# Designing a minibinder against BT9727_0768

A methionine near the end of a target helix, ringed by hydrophobic binder side chains, marks this site on UPF0342 protein BT9727_0768 from Bacillus thuringiensis subsp. konkukian. The binder has 91 residues and three helices. All structures and outcomes here are computed, with no experimental confirmation.

Target sequence: MTKNIHDVAYELQKAIAENDDFKTLKESYAAVQADAASKNLFDEFRTMQLSLQQKMMQGQEITEEDNQQAQEVVVRIQQDAKITKLMETEQRLNVVIGDVNKIIMKPLEELYSAQQQA

Starting binder: SDMITAVLLNRFYNFVVRRANKFIGMRGRKFARGEEPTPEEKRELRKLLRMIELFEDMMRKNEAVAGPALRRIIEEMFRILRLFKALARAV

This is the structural model for those sequences.
């Protein structure tokens, strides 16, 4: 019996949605949004991140001034317990999703790696 | 901290991969029909490769000061981006 790849992908989606870290992520996000200081700082972090993404999309170098400004935001993030809990949870989930992606991409990675070495 | 750096790098990585997948999907359909890249599509490829290069520069700088766990994450990102660059060039 050959499984449909899209049906298997939806089963994976369900497993991710039921994952405890995903539930914790939603709760941690709500906690940040409920605290004005944490919310404003997290918005600064998001704005900084999106600005750097836009520069990379436009082919622009990330300058030392950009790095300094990003570091100033990061230092304040490190001191906020609600945001750090949110980011710790996000990173645990990133590891899980990364493991899944590694499994999914393995056949293609092996194929192209063999061709490059040839 | 390595944790915050990992979160930030993952957000950039997801953005870059999404754009690479969009280009590969569009060109992949045309490639399957035997269509050669247009001058505009070649320009889009160059922009994509430049964006990946800039992100890889950021990854290298962070890898130089990373602890073992973050270094492994960054090395995995490099492996996958090599695959996306190869696919983008092939289609």
């Amino acid at each position: 019996m050959t499984k449909n790849i899209h049906d298997v992908a939806y089963e994976l989606q369900k497993a991710i949605a039921e994952n405890d870290d995903f539930k914790t992520l939603k709760e941690s996000y709500a906690a940040v949004q409920a605290d004005a200081a944490s919310k404003n700082l997290f918005d600064e972090f998001r704005t900084m991140q999106l600005s750097l993404q836009q520069k990379m999309m436009q082919g622009q170098e990330i300058t030392e001034e950009d790095n300094q400004q990003a570091q100033e935001v990061v230092v304040r993030i490190q001191q906020d317990a609600k945001i750090t809990k949110l980011m710790e949870t996000e990173q645990r989930l990133n590891v899980v999703i990364g493991d899944v992606n590694k499994i999914i991409m393995k056949p293609l990675e092996e194929l192209y790696s063999a061709q490059q070495q040839a | 901290s390595d944790m915050i750096t990992a979160v930030l790098l993952n957000r950039f990585y997801n953005f870059v991969v999404r754009r690479a997948n969009k280009f590969i999907g569009m060109r992949g359909r045309k490639f399957a029909r035997g269509e050669e890249p247009t001058p505009e599509e070649k320009r889009e490829l160059r922009k994509l490769l430049r964006m990946i290069e800039l992100f890889e520069d950021m990854m290298r700088k962070n890898e130089a000061v990373a602890g073992p766990a973050l270094r492994r994450i960054i090395e995995e990102m490099f492996r996958i981006l090599r695959l996306f660059k190869a696919l983008a060039r092939a289609v």

Mutations are always in the binder. Each mutant is made from, and compared with, the best design so far, called the template.

## Isoleucine in place of Leu83

What does moving a side-chain branch do on helix 3?

Result: The mutant underperforms in silico and is dropped. Leucine rests on target Tyr112, while isoleucine also reaches Met105 and Glu109. The added contacts do not explain the loss, though branching near the backbone may suit the helix less.

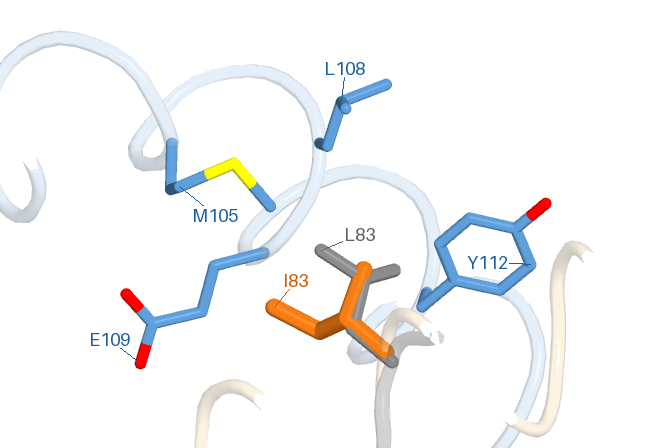
Isoleucine (orange) in place of Leu83 (gray), with target Met105, Glu109 and Tyr112 (blue). These views use one predicted model apiece and draw its polar contacts as dashes; the text follows the consensus of the predictions, so the two can differ.

## Tryptophan in place of Met51

How does a large ring fare on helix 2?

Result: It is predicted to diminish binding greatly, so Met51 stays. Methionine lies against target Met56 and Met57, whereas the mutant cannot be placed reliably on the target. A rigid indole may be too bulky here.

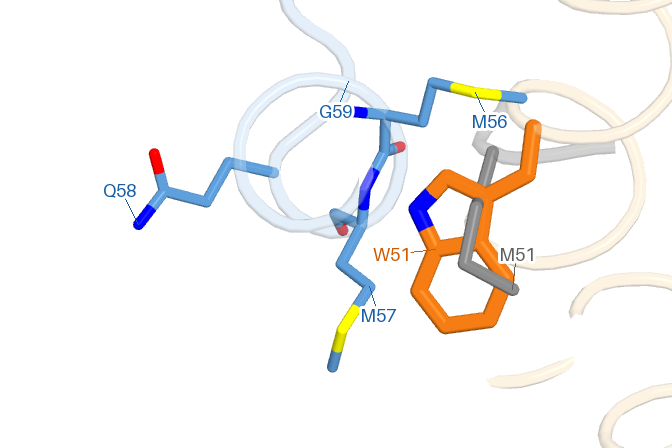
Tryptophan in place of Met51, with target Met56 and Met57.

## Histidine in place of Arg50

Does side-chain length matter beside the target's loop?

Result: Predicted binding is about the same, and the template stands. Both residues hydrogen-bond to the backbone of target Gly59, which may explain the tie.

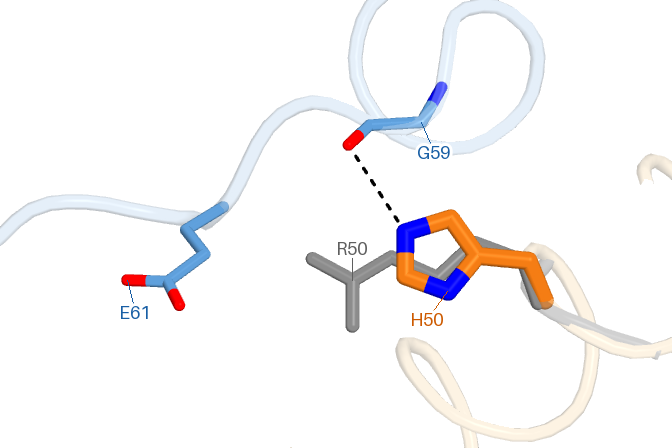
Histidine in place of Arg50, with target Gly59 and Glu61.

## Asparagine in place of Ile73, tryptophan in place of Phe84

What follows from changing two peripheral residues on helix 3?

Result: The pair is predicted to boost binding and joins the template. Tryptophan settles against target Met105, which phenylalanine only grazes, while position 73 still just brushes target Gln91. Binder Arg50 gains a salt bridge to target Glu61. Covering the methionine may help, but neither mutation is tested alone.

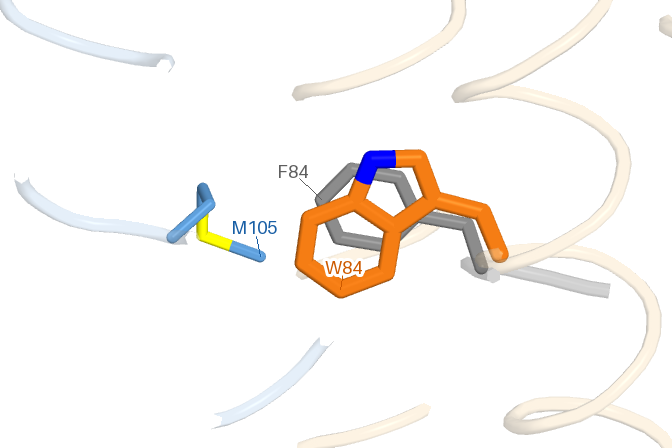
Tryptophan in place of Phe84, with target Met105.

## Tryptophan in place of Met3, threonine in place of Ala6, tyrosine in place of Phe12

How does helix 1 respond to larger side chains?

Result: The mutant underperforms severely in silico and is discarded. In the template, Met3 meets target Thr84, Met87 and Glu88, Ala6 meets target Gln91, and Phe12 lies along the target helix bearing Met56. The mutant has no dependable bound structure, so crowding is only a guess.

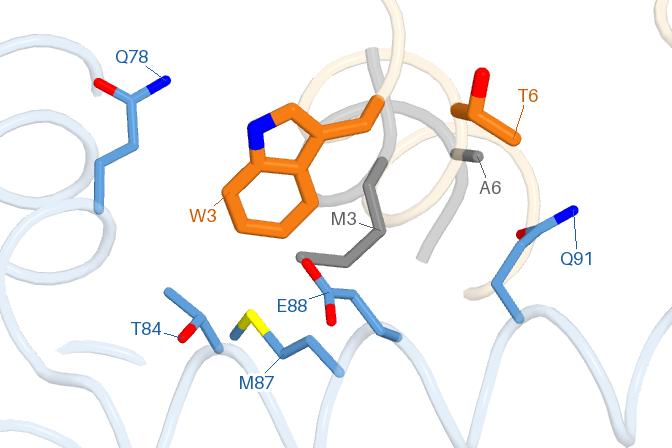
Tryptophan in place of Met3 and threonine in place of Ala6, with target Met87, Glu88 and Gln91.

## Tyrosine in place of Met3, tryptophan in place of Lys61, glutamine in place of Asn73

What comes of a mutation on each helix?

Result: Together they are predicted to diminish binding, and none is kept. Tyr3 hydrogen-bonds to the target backbone at Met87 and Glu88, Trp61 covers target Ile62 and Asn67, and Gln73 bonds to target Gln91. However, binder Ala6 loses target Gln91 and binder Met58 loses target Met56, which may outweigh those gains.

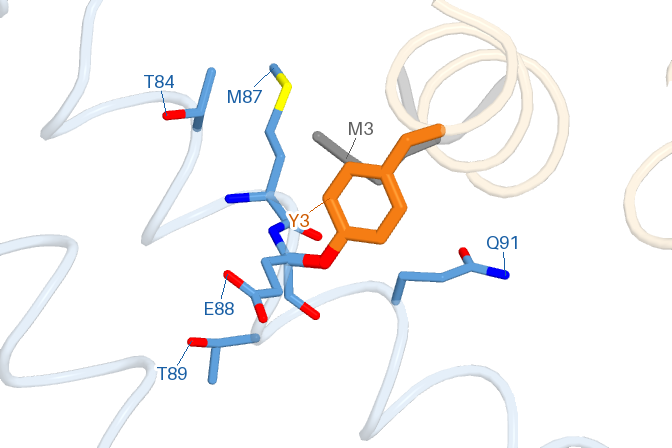
Tyrosine in place of Met3, with target Met87, Glu88 and Gln91.

## Proline in place of Ala6 and Ala86, tyrosine in place of Phe15

What do these rings do within helices 1 and 3?

Result: Predicted binding diminishes sharply, leaving the template unchanged. Beforehand, Ala6 touches target Gln91 and Phe15 touches target Gln53 and Met57; afterward, no trustworthy arrangement emerges. Proline lacks the backbone hydrogen that helices rely on, making the prolines likely culprits.

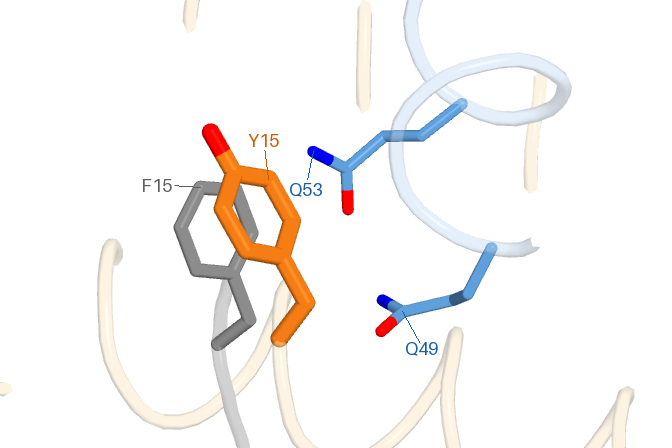
Tyrosine in place of Phe15, with the old binder overlaid on the new pose and target Gln49 and Gln53.

## Leucine in place of Phe12

What if this central helix 1 residue shrinks?

Result: The mutant outperforms in silico and becomes the template. Leucine keeps phenylalanine's contacts with target Leu52, Gln53 and Met56 but leaves Gln49. Binder Leu8 now reaches target Met48, and binder Arg11 reaches target Phe45, suggesting that a smaller hydrophobic residue lets the helix seat better.

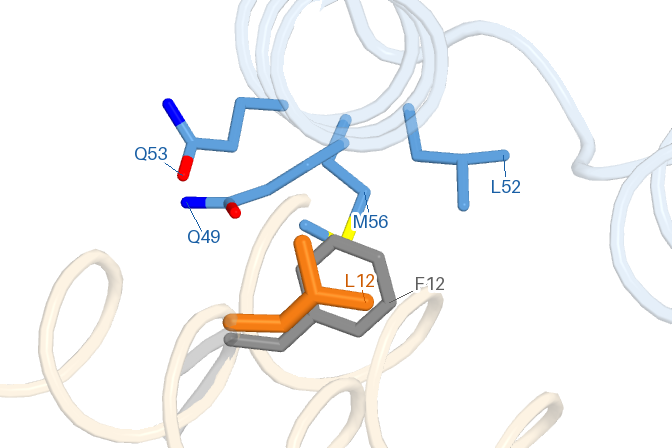
Leucine in place of Phe12, with target Gln49, Leu52, Gln53 and Met56.

## Tyrosine in place of Met58 and Trp84, arginine in place of Lys61

How do these hydrogen-bonding groups fare on helices 2 and 3?

Result: The mutant ties in silico and is set aside. Tyr58 adds a hydrogen bond to target Asn67, while Arg61 bonds to the backbone of target Ile62 and pairs with Glu64. Binder positions 83 and 84 lose touch with target Met105, perhaps offsetting this.

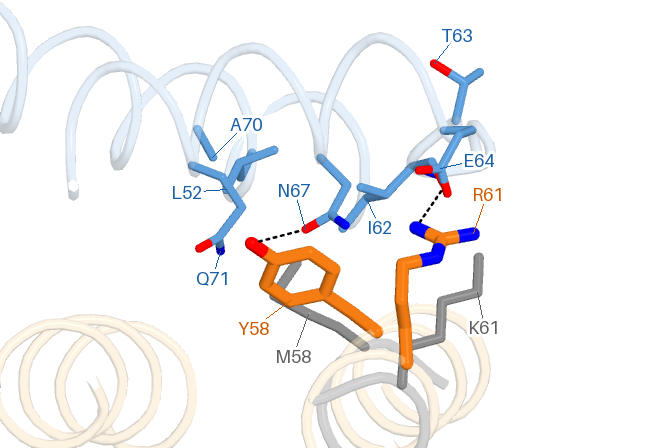
Tyrosine in place of Met58 and arginine in place of Lys61, with target Ile62, Glu64 and Asn67.

## Valine in place of Met51

What does a shorter side chain do beside the target's paired methionines?

Result: Predicted binding holds level, and the template stays. Valine still touches target Met56 and Met57, so a compact hydrophobic residue appears sufficient.

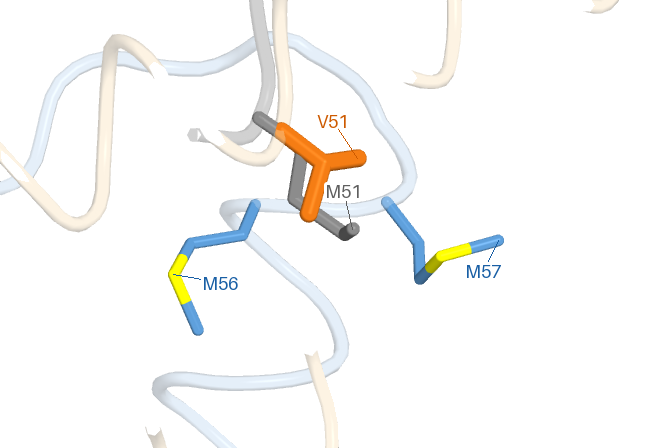
Valine in place of Met51, with target Met56 and Met57.

## Valine in place of Met51, arginine in place of Lys61, methionine in place of Ile80

What happens when two familiar mutations accompany another on helix 3?

Result: The trio is predicted to boost binding slightly and is carried forward. Val51 retains target Met56, Arg61 bonds to the backbone of target Ile62, and Met80 reaches target Met105, where isoleucine has no lasting contact. Methionine's flexible reach may help, but its contribution is not isolated.

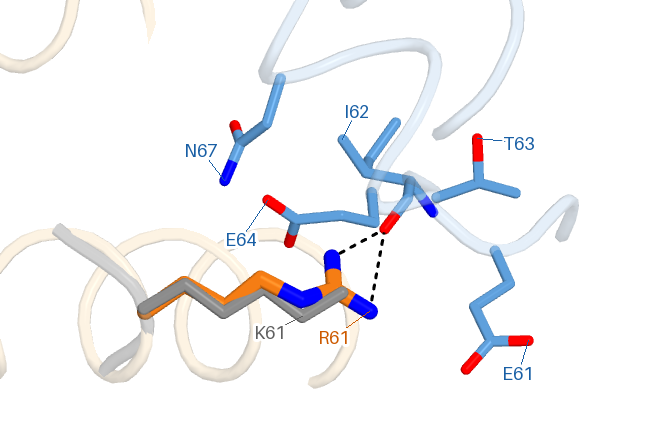
Arginine in place of Lys61, with target Ile62, Glu64 and Asn67.

## Tyrosine in place of Ile4, threonine in place of Arg61, tryptophan in place of Ala90

How do rings near both ends combine with a shorter helix 2 residue?

Result: Modelled binding hardly moves, so nothing is adopted. Tyr4 keeps isoleucine's hydrophobic patch, target Val74, Ile77 and Met87, and hydrogen-bonds to Thr84. Trp90 leans on target Tyr112, but Thr61 loses the bond to target Ile62. Gains and losses may cancel.

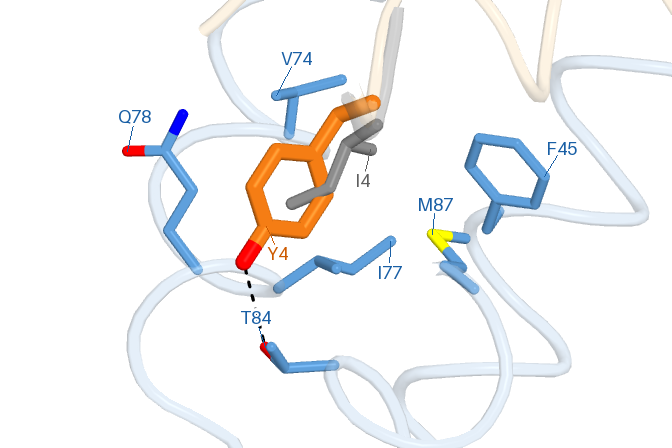
Tyrosine in place of Ile4, with target Val74, Ile77, Thr84 and Met87.

## Glutamine in place of Phe15

Does this helix 1 position need its ring?

Result: The mutant matches the template in silico without replacing it. Glutamine keeps target Gln53 but gives up Met56 and Met57. Binder Val16 picks up target Met56, possibly compensating.

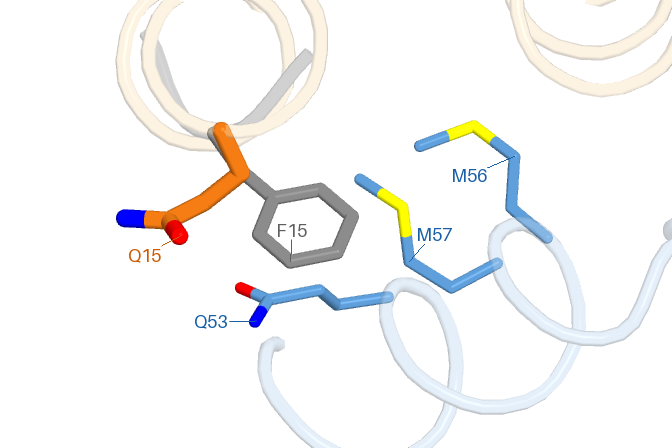
Glutamine in place of Phe15, with target Gln53, Met56 and Met57.

## Methionine in place of Leu87

What does a longer reach do late in helix 3?

Result: Predicted binding is essentially unchanged, and Leu87 stays. Methionine adds target Met105 to leucine's contact with Tyr112. Either hydrophobic residue seems adequate against that ring.

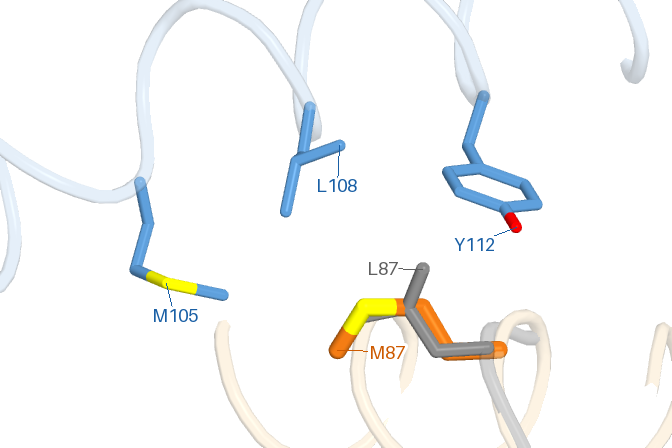
Methionine in place of Leu87, with target Met105 and Tyr112.

## Methionine in place of Val51, glutamate in place of Leu54, arginine in place of Met80

How do new charges on helices 2 and 3 fare alongside a reversion?

Result: The mutant underperforms slightly in silico and is dropped. Position 51 keeps target Met56, but Glu54 leaves it and bonds to the backbone of target Ile62. Arg80 trades target Met105 for a backbone bond to Gly98. These polar bonds may not repay the lost methionine packing.

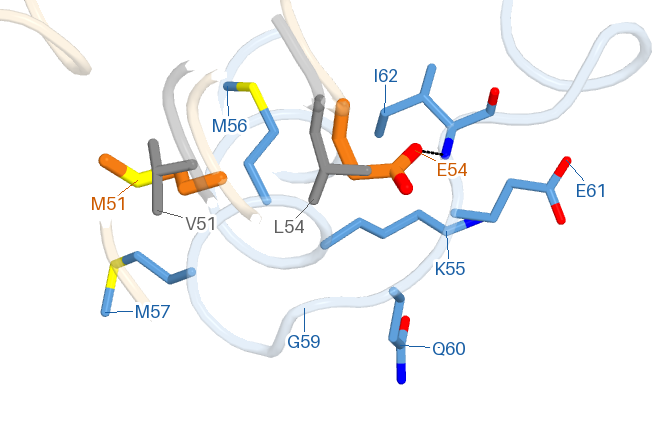
Glutamate in place of Leu54 and methionine in place of Val51, with target Met56, Gln60, Glu61 and Ile62.

## Threonine in place of Arg50

What if a small polar residue faces the target's loop?

Result: The two designs perform alike in silico, and Arg50 remains. Threonine only skims target Gly59, so arginine's hydrogen bond there looks dispensable.

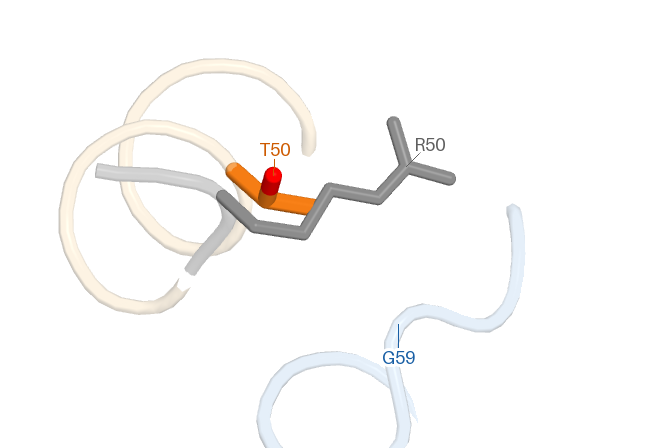
Threonine in place of Arg50, with target Gly59.

## Phenylalanine in place of Asn10, isoleucine in place of Leu83, valine in place of Ala90

What do these hydrophobic choices do on helices 1 and 3?

Result: Predicted binding stays similar, and none is retained. Phe10 rests on target Gln91 and Asn94 without asparagine's hydrogen bond. Ile83 loses target Met105 and Tyr112, while Val90 gains that tyrosine, perhaps making up the difference.

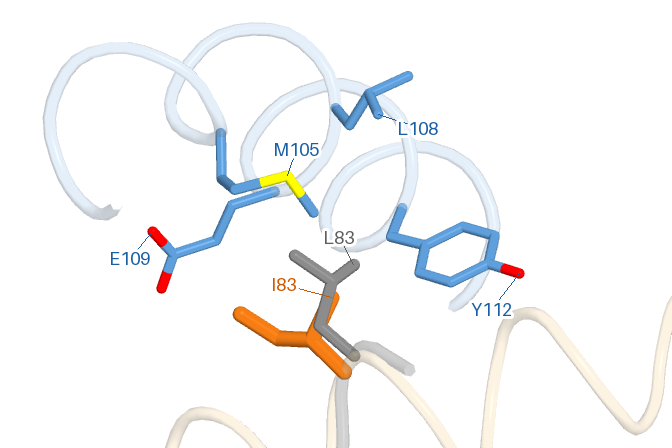
Isoleucine in place of Leu83, with target Met105, Glu109 and Tyr112.

## Threonine in place of Asn10

Does swapping an amide for a hydroxyl matter on helix 1?

Result: It makes little difference in silico, so the template stands. Threonine keeps target Asn94 but drops the hydrogen bond to Gln91, which appears optional.

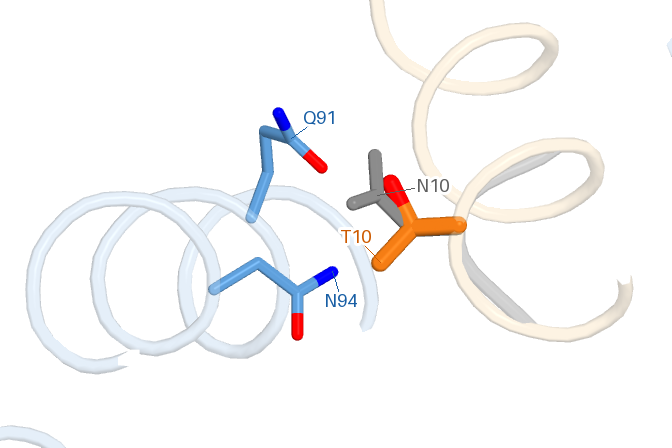
Threonine in place of Asn10, with target Gln91 and Asn94.

## Tyrosine in place of Phe15, valine in place of Ala86

What follows from modest enlargements on helices 1 and 3?

Result: Computed binding is comparable, and neither mutation is kept. Tyr15 touches only target Gln53, and Val86, like alanine, meets target Tyr112. Tolerance of tyrosine here supports blaming the prolines earlier, although the template differs.

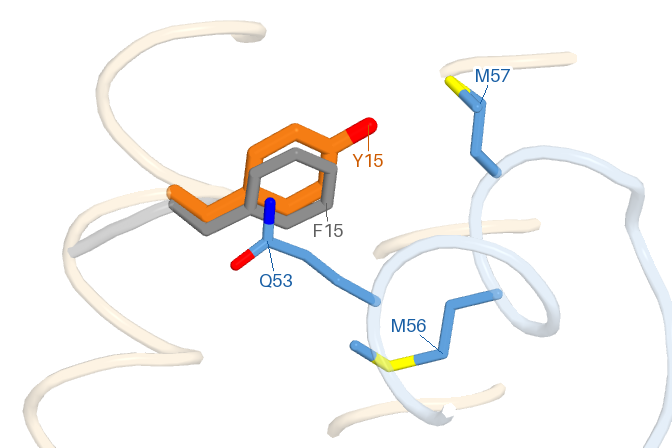
Tyrosine in place of Phe15, with target Gln53, Met56 and Met57.

## What this target wants from a binder

The best design overall: SDMITAVLLNRLYNFVVRRANKFIGMRGRKFARGEEPTPEEKRELRKLLRVIELFEDMMRRNEAVAGPALRRNIEEMFRMLRLWKALARAV

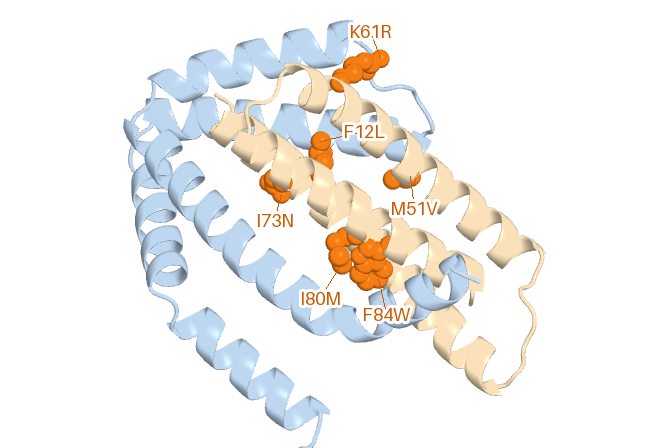
The final complex, with the target pale blue, the binder pale orange and side chains that differ from the start as orange spheres.

This design carries Leu12, Val51, Arg61, Asn73, Met80 and Trp84. It far outperforms the start in silico, and its interface is modelled with confidence.

The predictions favor moderately sized hydrophobic side chains around target Leu52 and Met56: leucine at binder position 12 and valine or methionine at 51, alongside binder Leu54 and Phe55. On helix 1, Met3, Ile4 and Val7 cover target Met87, Leu8 meets target Phe45, and Arg11 pairs with target Glu90. On helix 3, Met80, Leu83 and Leu87 cover the stretch from target Met105 to Tyr112.

Binder positions 10, 15 and 50 appear tolerant, and extra hydrogen bonds do not reliably boost predicted binding. The predictions argue against tryptophan at 51 and isoleucine alone at 83. Less certainly, since these came in combinations, they also disfavor prolines within helices, enlarging positions 3, 6 and 12 together, and charges at 54 and 80, where hydrophobic side chains meet the target's methionines.